The target is the N-acetyltransferase YedL from Bordetella.

Target sequence: MPAAWAAGPTVQVGDNVTLASYYQIRGADCASLRPPLVRIVQPPRLGTATVVQSQGNSGPGGRCAHTAVPVTQIVYRGTQPGQDTVVWEVTHQPRQPASRRDSAAIVVVPRN

Starting nanobody, numbered sequentially along the chain: QVQLQESGGGLVQAGGSLRLSCAASGRTFSITAMGWYRQAPGKEREFVATITRRGDTDYADSVKGRFTISRDNAKNTVYLQMNSLKPEDTAVYYCAAYPGPASNGYDTDYGYLIYWGQGTQVTVSS

Predicted complex (target, then binder):
Amino acid sequence: MPAAWAAGPTVQVGDNVTLASYYQIRGADCASLRPPLVRIVQPPRLGTATVVQSQGNSGPGGRCAHTAVPVTQIVYRGTQPGQDTVVWEVTHQPRQPASRRDSAAIVVVPRN
Amino acid sequence: QVQLQESGGGLVQAGGSLRLSCAASGRTFSITAMGWYRQAPGKEREFVATITRRGDTDYADSVKGRFTISRDNAKNTVYLQMNSLKPEDTAVYYCAAYPGPASNGYDTDYGYLIYWGQGTQVTVSS
Repeated sequence: MPAAWAAGPTVQVGDNVTLASYYQIRGADCASLRPPLVRIVQPPRLGTATVVQSQGNSGPGGRCAHTAVPVTQIVYRGTQPGQDTVVWEVTHQPRQPASRRDSAAIVVVPRN
Repeated sequence: QVQLQESGGGLVQAGGSLRLSCAASGRTFSITAMGWYRQAPGKEREFVATITRRGDTDYADSVKGRFTISRDNAKNTVYLQMNSLKPEDTAVYYCAAYPGPASNGYDTDYGYLIYWGQGTQVTVSS
């Protein structure tokens, strides 16, 4: 079990960072589908985490890279310096609703 | 999971060059692309460049022709060569890694968390 490393972003107090961006896209023709649902299950203590639905893009990898799609994002804003954690649940559609938990470790630093 | 370690930042005069490195460790077999973002104080983190495992590259308009991203797949390391640096390039540069699109086994892909590094400061003086 890793003990000492931070796997997530470093942000200054007051800044936002997107922790994750979820979408669904059909691989055969890159058609956009309804994005997954996201629910925060462990909120942060040193900032805020917000679930935002918007128009975004698929990631850089794969056949359907950089395709405009509706997204569900988790956006973090730090309010106090320190180490923070957010845990959320992602529920995929359309076939069988399945969920999994994702998490981020964030380091919030003073504003310069 | 995946850990990213940036290096190569520093202070440089306008017109100068720097080369950033980012080494990935941990469960790196799932990474399909890596890249660089930057964030100046009080600004949103902005995209700089990406490179896929296959070598396809993409750049922000503000850095095209000046920055080059490259990858050493054997070392799970990406590099950002930054030439003709300007004061507006001053920022903390973050390495990012993208796991491949998830699949539900039915021809549907979806996005994932972006793995971020700790950042390395680049300061360009005039």

Every structure and binding outcome here is a computed prediction, with nothing measured in an experiment.

## Mutant 1: L113K

We begin in the binder's CDR3 loop with L113K, and the modelled interaction gets stronger. Leu113 rests against the target's Trp88. Lysine keeps that contact, forms a salt bridge with the target's Asp102 and hydrogen-bonds to the backbone of the target's Ser103.

Lysine probably suits this spot because its hydrocarbon stem can lie along an aromatic ring while its charged tip reaches polar partners. This mutant becomes our working design, the one we build on and compare against.

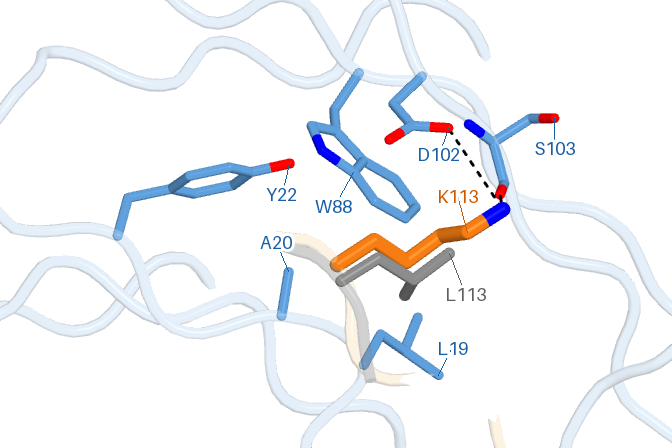
L113K is shown near target Trp88, Asp102 and Ser103, with the old side chain gray, the new one orange and the target's residues blue. These views use one predicted model apiece and draw its polar contacts as dashes; the description keeps to bonds found in a majority of the models.

## Mutant 2: K113N

At the same position, K113N makes the modelled interaction much weaker. Where lysine engages the target's Trp88, Asp102 and Ser103, the asparagine mutant cannot be placed reliably at all. Asparagine is short and uncharged, which suggests that polarity alone is insufficient and that reach and charge matter. We keep Lys113.

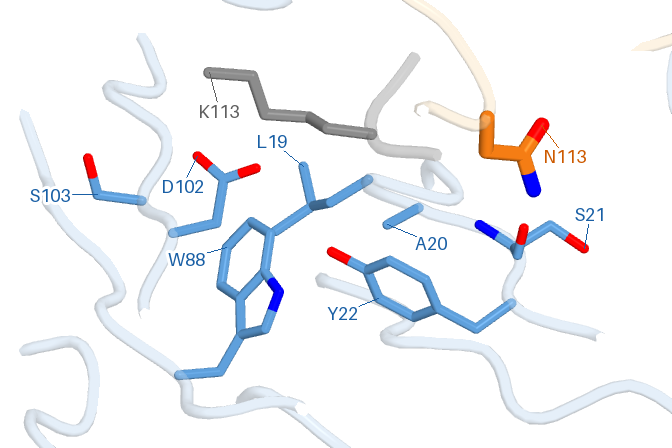
K113N is laid onto the working design's pose, near target Trp88, Asp102 and Ser103.

## Mutant 3: S103L

Now take the binder's own Ser103, also in CDR3. With S103L, the modelled interaction strengthens. Serine has no steady partner, whereas leucine lies against the target's Gly61 and Gly62 and makes a main-chain hydrogen bond with its Arg63. Glycines leave the backbone exposed, plausibly giving a nonpolar side chain a surface to settle on.

Elsewhere, binder Ile114 gains contact with target Thr18, while binder Asp107 loses its backbone hydrogen bond to target Gly27. Leu103 joins the working design.

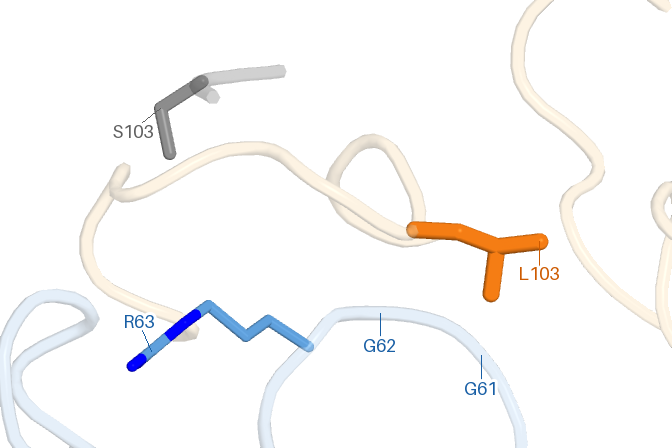
S103L appears beside target Gly61, Gly62 and Arg63, with the previous binder laid onto the new pose.

## Mutant 4: Y112P

Further along CDR3 comes Y112P, and the modelled interaction weakens sharply. Tyr112 touches the target's Ser21, Tyr23 and Gly59, and its backbone hydrogen-bonds with that of Ser21.

The mutant gives us no trustworthy structure, so we reason from chemistry. Proline removes the aromatic ring, restricts the backbone and has no amide hydrogen to donate. Any of these could upset the pairing of the chains. Tyr112 stays.

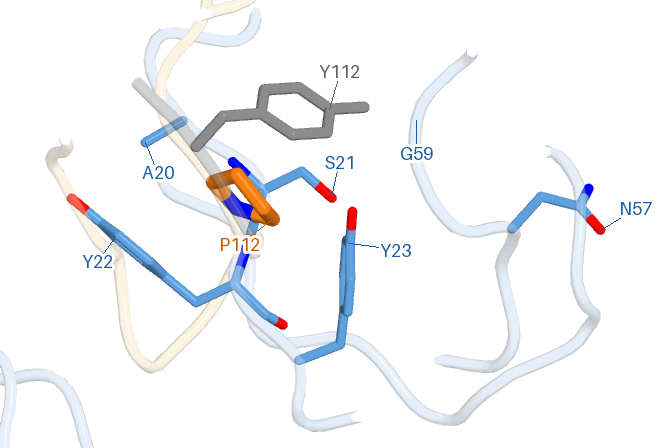
Y112P is superimposed on the working design's pose, next to target Ser21, Tyr23 and Gly59.

## Mutant 5: G111A

One residue earlier, G111A adds a methyl group and leaves the modelled interaction far weaker. Gly111 only brushes the target's Ser21, Tyr22 and Tyr23, yet with alanine the prediction finds no dependable binding arrangement. Perhaps there is no room for a side chain, or the loop needs backbone angles that glycine adopts most easily. We retain the glycine.

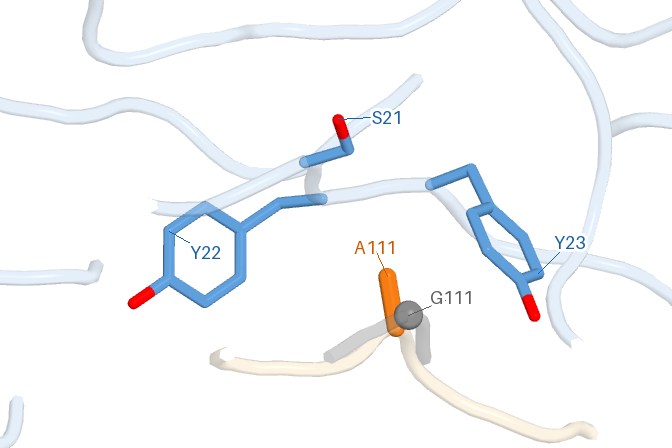
G111A is shown alongside target Ser21, Tyr22 and Tyr23.

## Mutant 6: D58T

Over in CDR2, D58T leaves the modelled interaction about the same. The binder's Asp58 grazes the target's His66, and threonine sits more fully against it. Trading a negative charge for that closer contact brings no evident benefit, so the working design keeps aspartate.

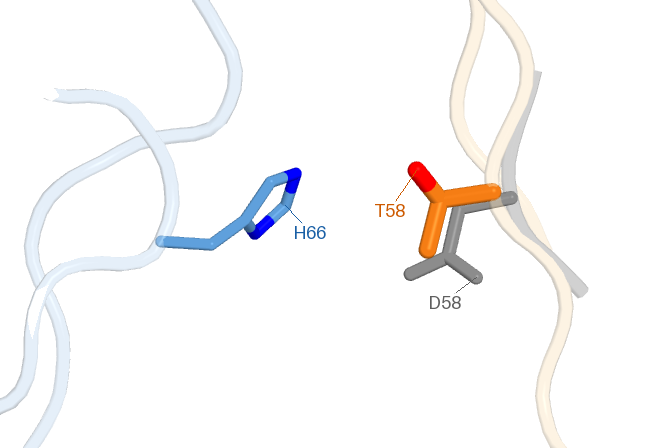
D58T is shown next to target His66.

## Mutant 7: P99V

Near the start of CDR3, the replacement P99V gives a stronger modelled interaction. Neither proline nor valine has a consistent contact with the target. The differences lie elsewhere: binder Thr52 now meets target Pro60, while the framework's Gln39 loses its contacts with target Asp15 and Asn16, and binder Gly42 loses a hydrogen bond to that same Asp15.

These contacts do not readily explain the gain. Removing proline's backbone constraint may let the loop seat differently. We carry Val99 forward with Leu103 and Lys113.

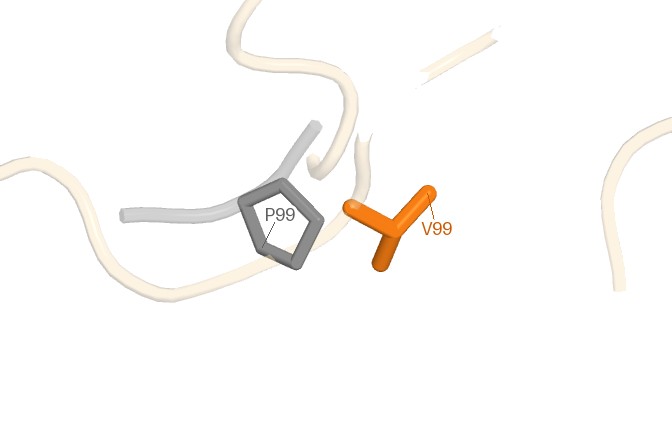
P99V is shown with no target residue close enough to be drawn.

## Mutant 8: I114W

Toward the other end of CDR3 we have I114W, under which the modelled interaction becomes much weaker. Ile114 lies against the target's Thr18 and shares a backbone hydrogen bond with its Leu19. With tryptophan, the binder's placement is too uncertain to read. A likely explanation is that the large double ring cannot fit where the backbones run so close. Isoleucine remains.

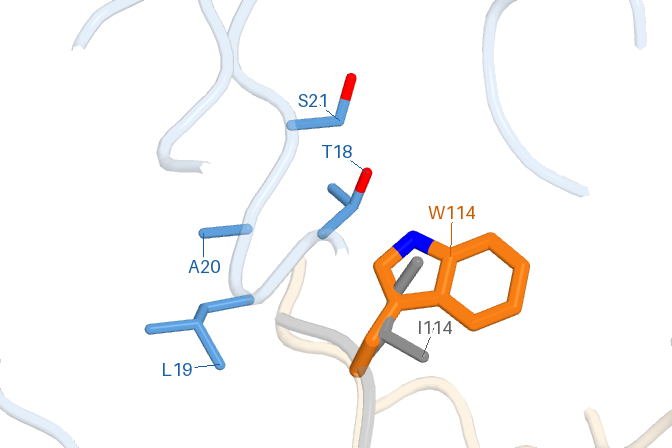
I114W is laid onto the working design's pose, beside target Thr18, Leu19, Ala20 and Ser21.

## Mutant 9: Y98N

What about Y98N, at the base of CDR3? The modelled interaction gets far weaker. Tyr98 leans on the target's Pro60. Asparagine still touches that proline and adds a hydrogen bond to the backbone of target Ser58, but the pose shifts. Binder Thr50 reaches Pro60, while binder Leu103 leaves target Gly62 and binder Tyr106 leaves target Gly27 and Ala28.

Aromatic rings stack well against proline, and this one may help position the whole loop. The added hydrogen bond apparently cannot compensate, so we keep tyrosine.

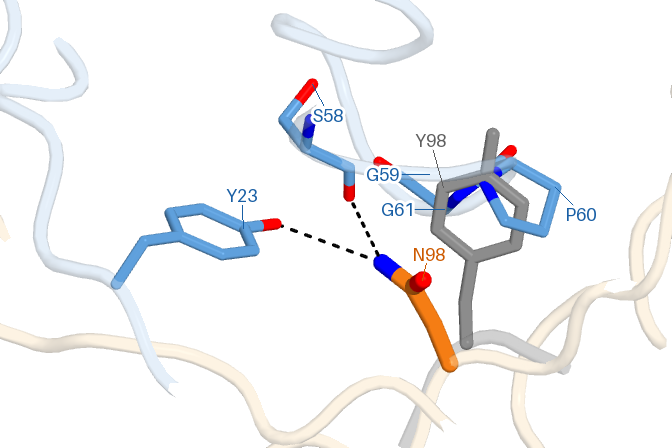
Y98N appears near target Ser58, Gly59 and Pro60, with the working design laid onto the new pose.

## Mutant 10: I114N

Returning to position 114 with I114N, we see a large weakening of the modelled interaction. Asparagine preserves the backbone hydrogen bond with target Leu19 but loses isoleucine's contact with target Thr18. Binder Tyr112 gains a hydrogen bond to target Ser21, and binder Leu103 comes away from target Gly62.

Taken with the tryptophan result, this suggests that the site prefers a nonpolar side chain of moderate size. The working design holds on to Ile114.

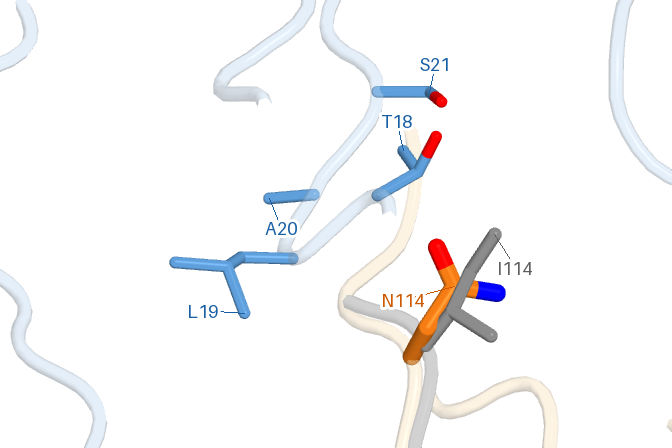
I114N is shown against target Thr18, Leu19, Ala20 and Ser21.

## Mutant 11: D58S

With D58S in CDR2, the modelled interaction is essentially unchanged. In the current working design Asp58 rests against the target's His66, and serine does likewise. Since aspartate, threonine and serine fare similarly, the charge here seems unimportant, at least among small polar residues. The replacement is not carried forward.

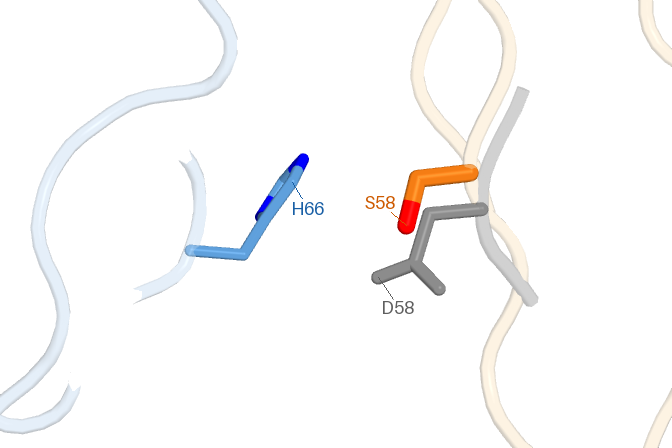
D58S is shown beside target His66.

## Mutant 12: D109S

The same exchange in CDR3, D109S, greatly weakens the modelled interaction. Asp109 both lies against and hydrogen-bonds to the target's Tyr23, and it pairs through its backbone with target Ile25. Serine retains only the backbone bond. Binder Leu103 also loses target Gly62, and binder Tyr106 loses target Gly27 and Arg63.

Serine is probably too short to engage Tyr23 as the carboxylate does, which may loosen the neighbouring loop. Asp109 stays in place.

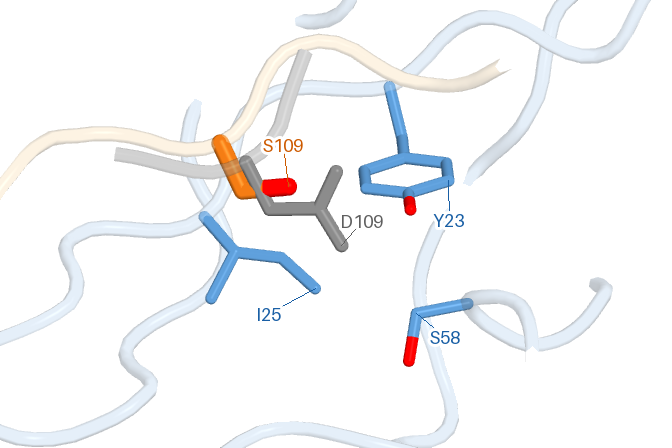
D109S is shown with target Tyr23, Ile25 and Ser58.

## Mutant 13: D109N

Next, D109N turns that acid into an amide, and the modelled interaction gets weaker. Asparagine keeps the backbone bond with target Ile25 and also nestles against that residue, but gives up aspartate's contacts with target Tyr23.

Binder Thr50, Thr52 and Thr108 gain contacts with target Pro60, Gly61 and Tyr23 respectively. Meanwhile, binder Leu103 parts from target Gly62, and binder Tyr106 from target Gly27 and Ala28. Asparagine matches aspartate's size and costs less than serine, so both shape and the carboxylate's strength as a hydrogen-bond acceptor may count. We again keep aspartate.

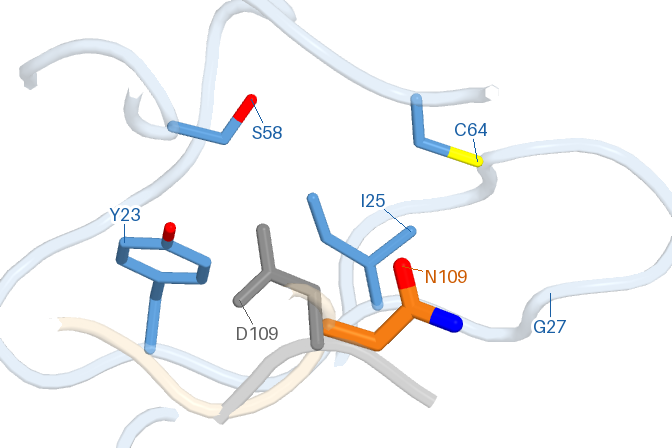
D109N is shown among target Tyr23, Ile25 and Gly27.

## Mutant 14: Y98G

Y98G removes the side chain at the base of CDR3, and the result is a far weaker modelled interaction. Glycine has nothing to offer in place of the ring that meets target Pro60, and no reliable complex emerges. It may also make the loop too flexible. As with asparagine, the outcome fits a positioning role for Tyr98, which we retain.

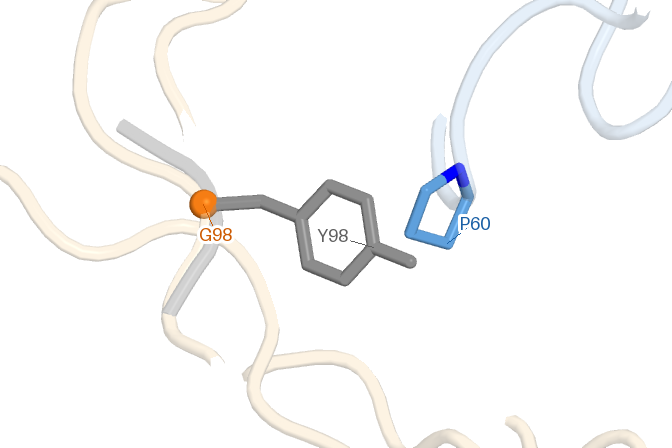
Y98G is superimposed on the working design's pose, near target Pro60.

## Mutant 15: Y110S

At another CDR3 tyrosine, Y110S weakens the modelled interaction. Tyr110 sets its ring against the target's Gln24 and His92 while its backbone hydrogen-bonds with target Tyr23. Serine keeps just the backbone bond. Once more, binder Leu103 loses target Gly62, and binder Tyr106 loses target Gly27 and Ala28.

The ring seems to provide useful surface beyond the backbone pairing, so Tyr110 remains in the working design.

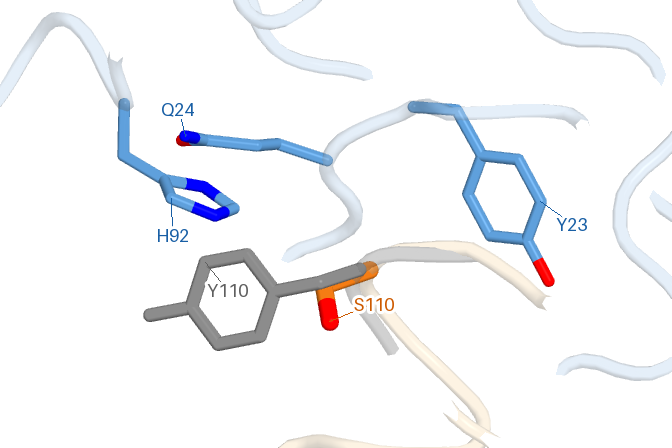
Y110S is shown beside target Tyr23, Gln24 and His92.

## Mutant 16: G111Y

Next door, G111Y makes the modelled interaction much weaker. Glycine skims target residues 21 to 23, whereas tyrosine contacts the target's Gln24 and His92 and hydrogen-bonds to its Arg100. Notice that Gln24 and His92 are Tyr110's partners in the working design.

The pose shifts, bringing binder Tyr98 to target Gly59, binder Tyr106 to target Arg95, and binder Thr108 into a backbone bond with target Gly27. The binder's Leu103 and Tyr106 lose their contacts with target Gly62, Gly27 and Ala28. The loop appears to accommodate the ring by slipping into a less favorable alignment, and we stay with glycine.

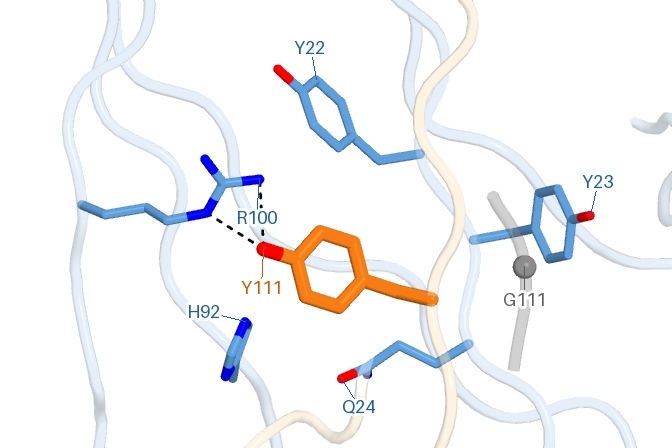
G111Y appears near target Gln24, His92 and Arg100, with the working design laid onto the new pose.

## Mutant 17: G111A with Val99

G111A comes up again, now in a design carrying Val99, and the modelled interaction weakens greatly. This time there is a pose to inspect, and it has moved. In place of glycine's light touch on target residues 21 to 23, alanine meets target His92. Binder Tyr110 reaches target Gly27, while binder Leu103 loses target Gly62 and binder Tyr106 loses target Gly27 and Ala28.

A methyl group and an aromatic ring both displace the binder, which suggests that this alignment depends on having no side chain here. Gly111 is kept.

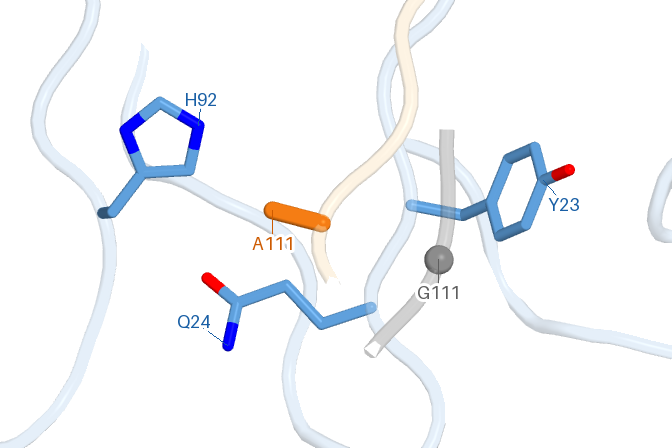
G111A appears beside target Tyr23, Gln24 and His92, with the working design laid onto the new pose.

## What the predictions favor

The best design of the series combines L113K, S103L and P99V. Its modelled interaction is much stronger than the starting nanobody's, and its interface is predicted with confidence.

Final sequence: QVQLQESGGGLVQAGGSLRLSCAASGRTFSITAMGWYRQAPGKEREFVATITRRGDTDYADSVKGRFTISRDNAKNTVYLQMNSLKPEDTAVYYCAAYVGPALNGYDTDYGYKIYWGQGTQVTVSS

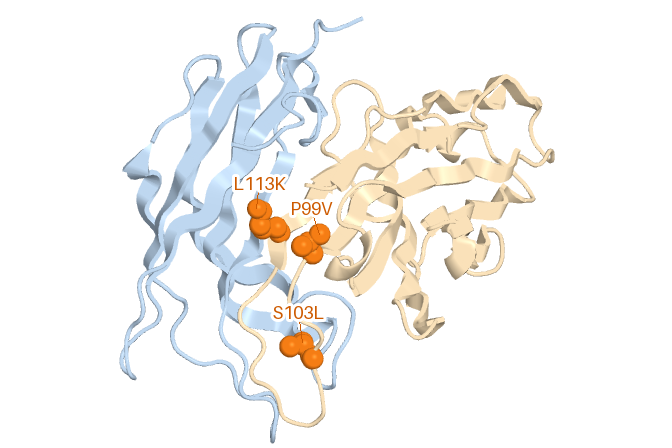
The whole final complex shows the target in pale blue and the binder in pale orange, with the side chains from P99V, S103L and L113K as orange spheres.

So what does YedL want from a binder? The predictions favor a CDR3 that runs along the target's backbone, with binder Asp109, Tyr110, Tyr112 and Ile114 hydrogen-bonded to target Ile25, Tyr23, Ser21 and Leu19 respectively. Along that stretch, they prefer a carboxylate at 109 for target Tyr23, an aromatic ring at 110 for target Gln24 and His92, glycine at 111, and tyrosine over proline at 112. Position 113 does best with a long, positive side chain reaching target Asp102, and 114 with a medium-sized nonpolar one against target Thr18.

At the target's glycine-rich loop, the predictions favor an aromatic ring at binder position 98 against Pro60 and a nonpolar side chain such as leucine at 103 against Gly62. Valine is preferred to proline at 99, apparently for indirect reasons, while position 58 accepts each small polar residue tried.

They disfavor a side chain at 111, proline at 112, a short neutral residue at 113, a bulky or polar one at 114, and removal of the acid at 109 or the rings at 98 and 110. Even replacements that add contacts give weaker predicted binding here when they move CDR3 out of its alignment with the target.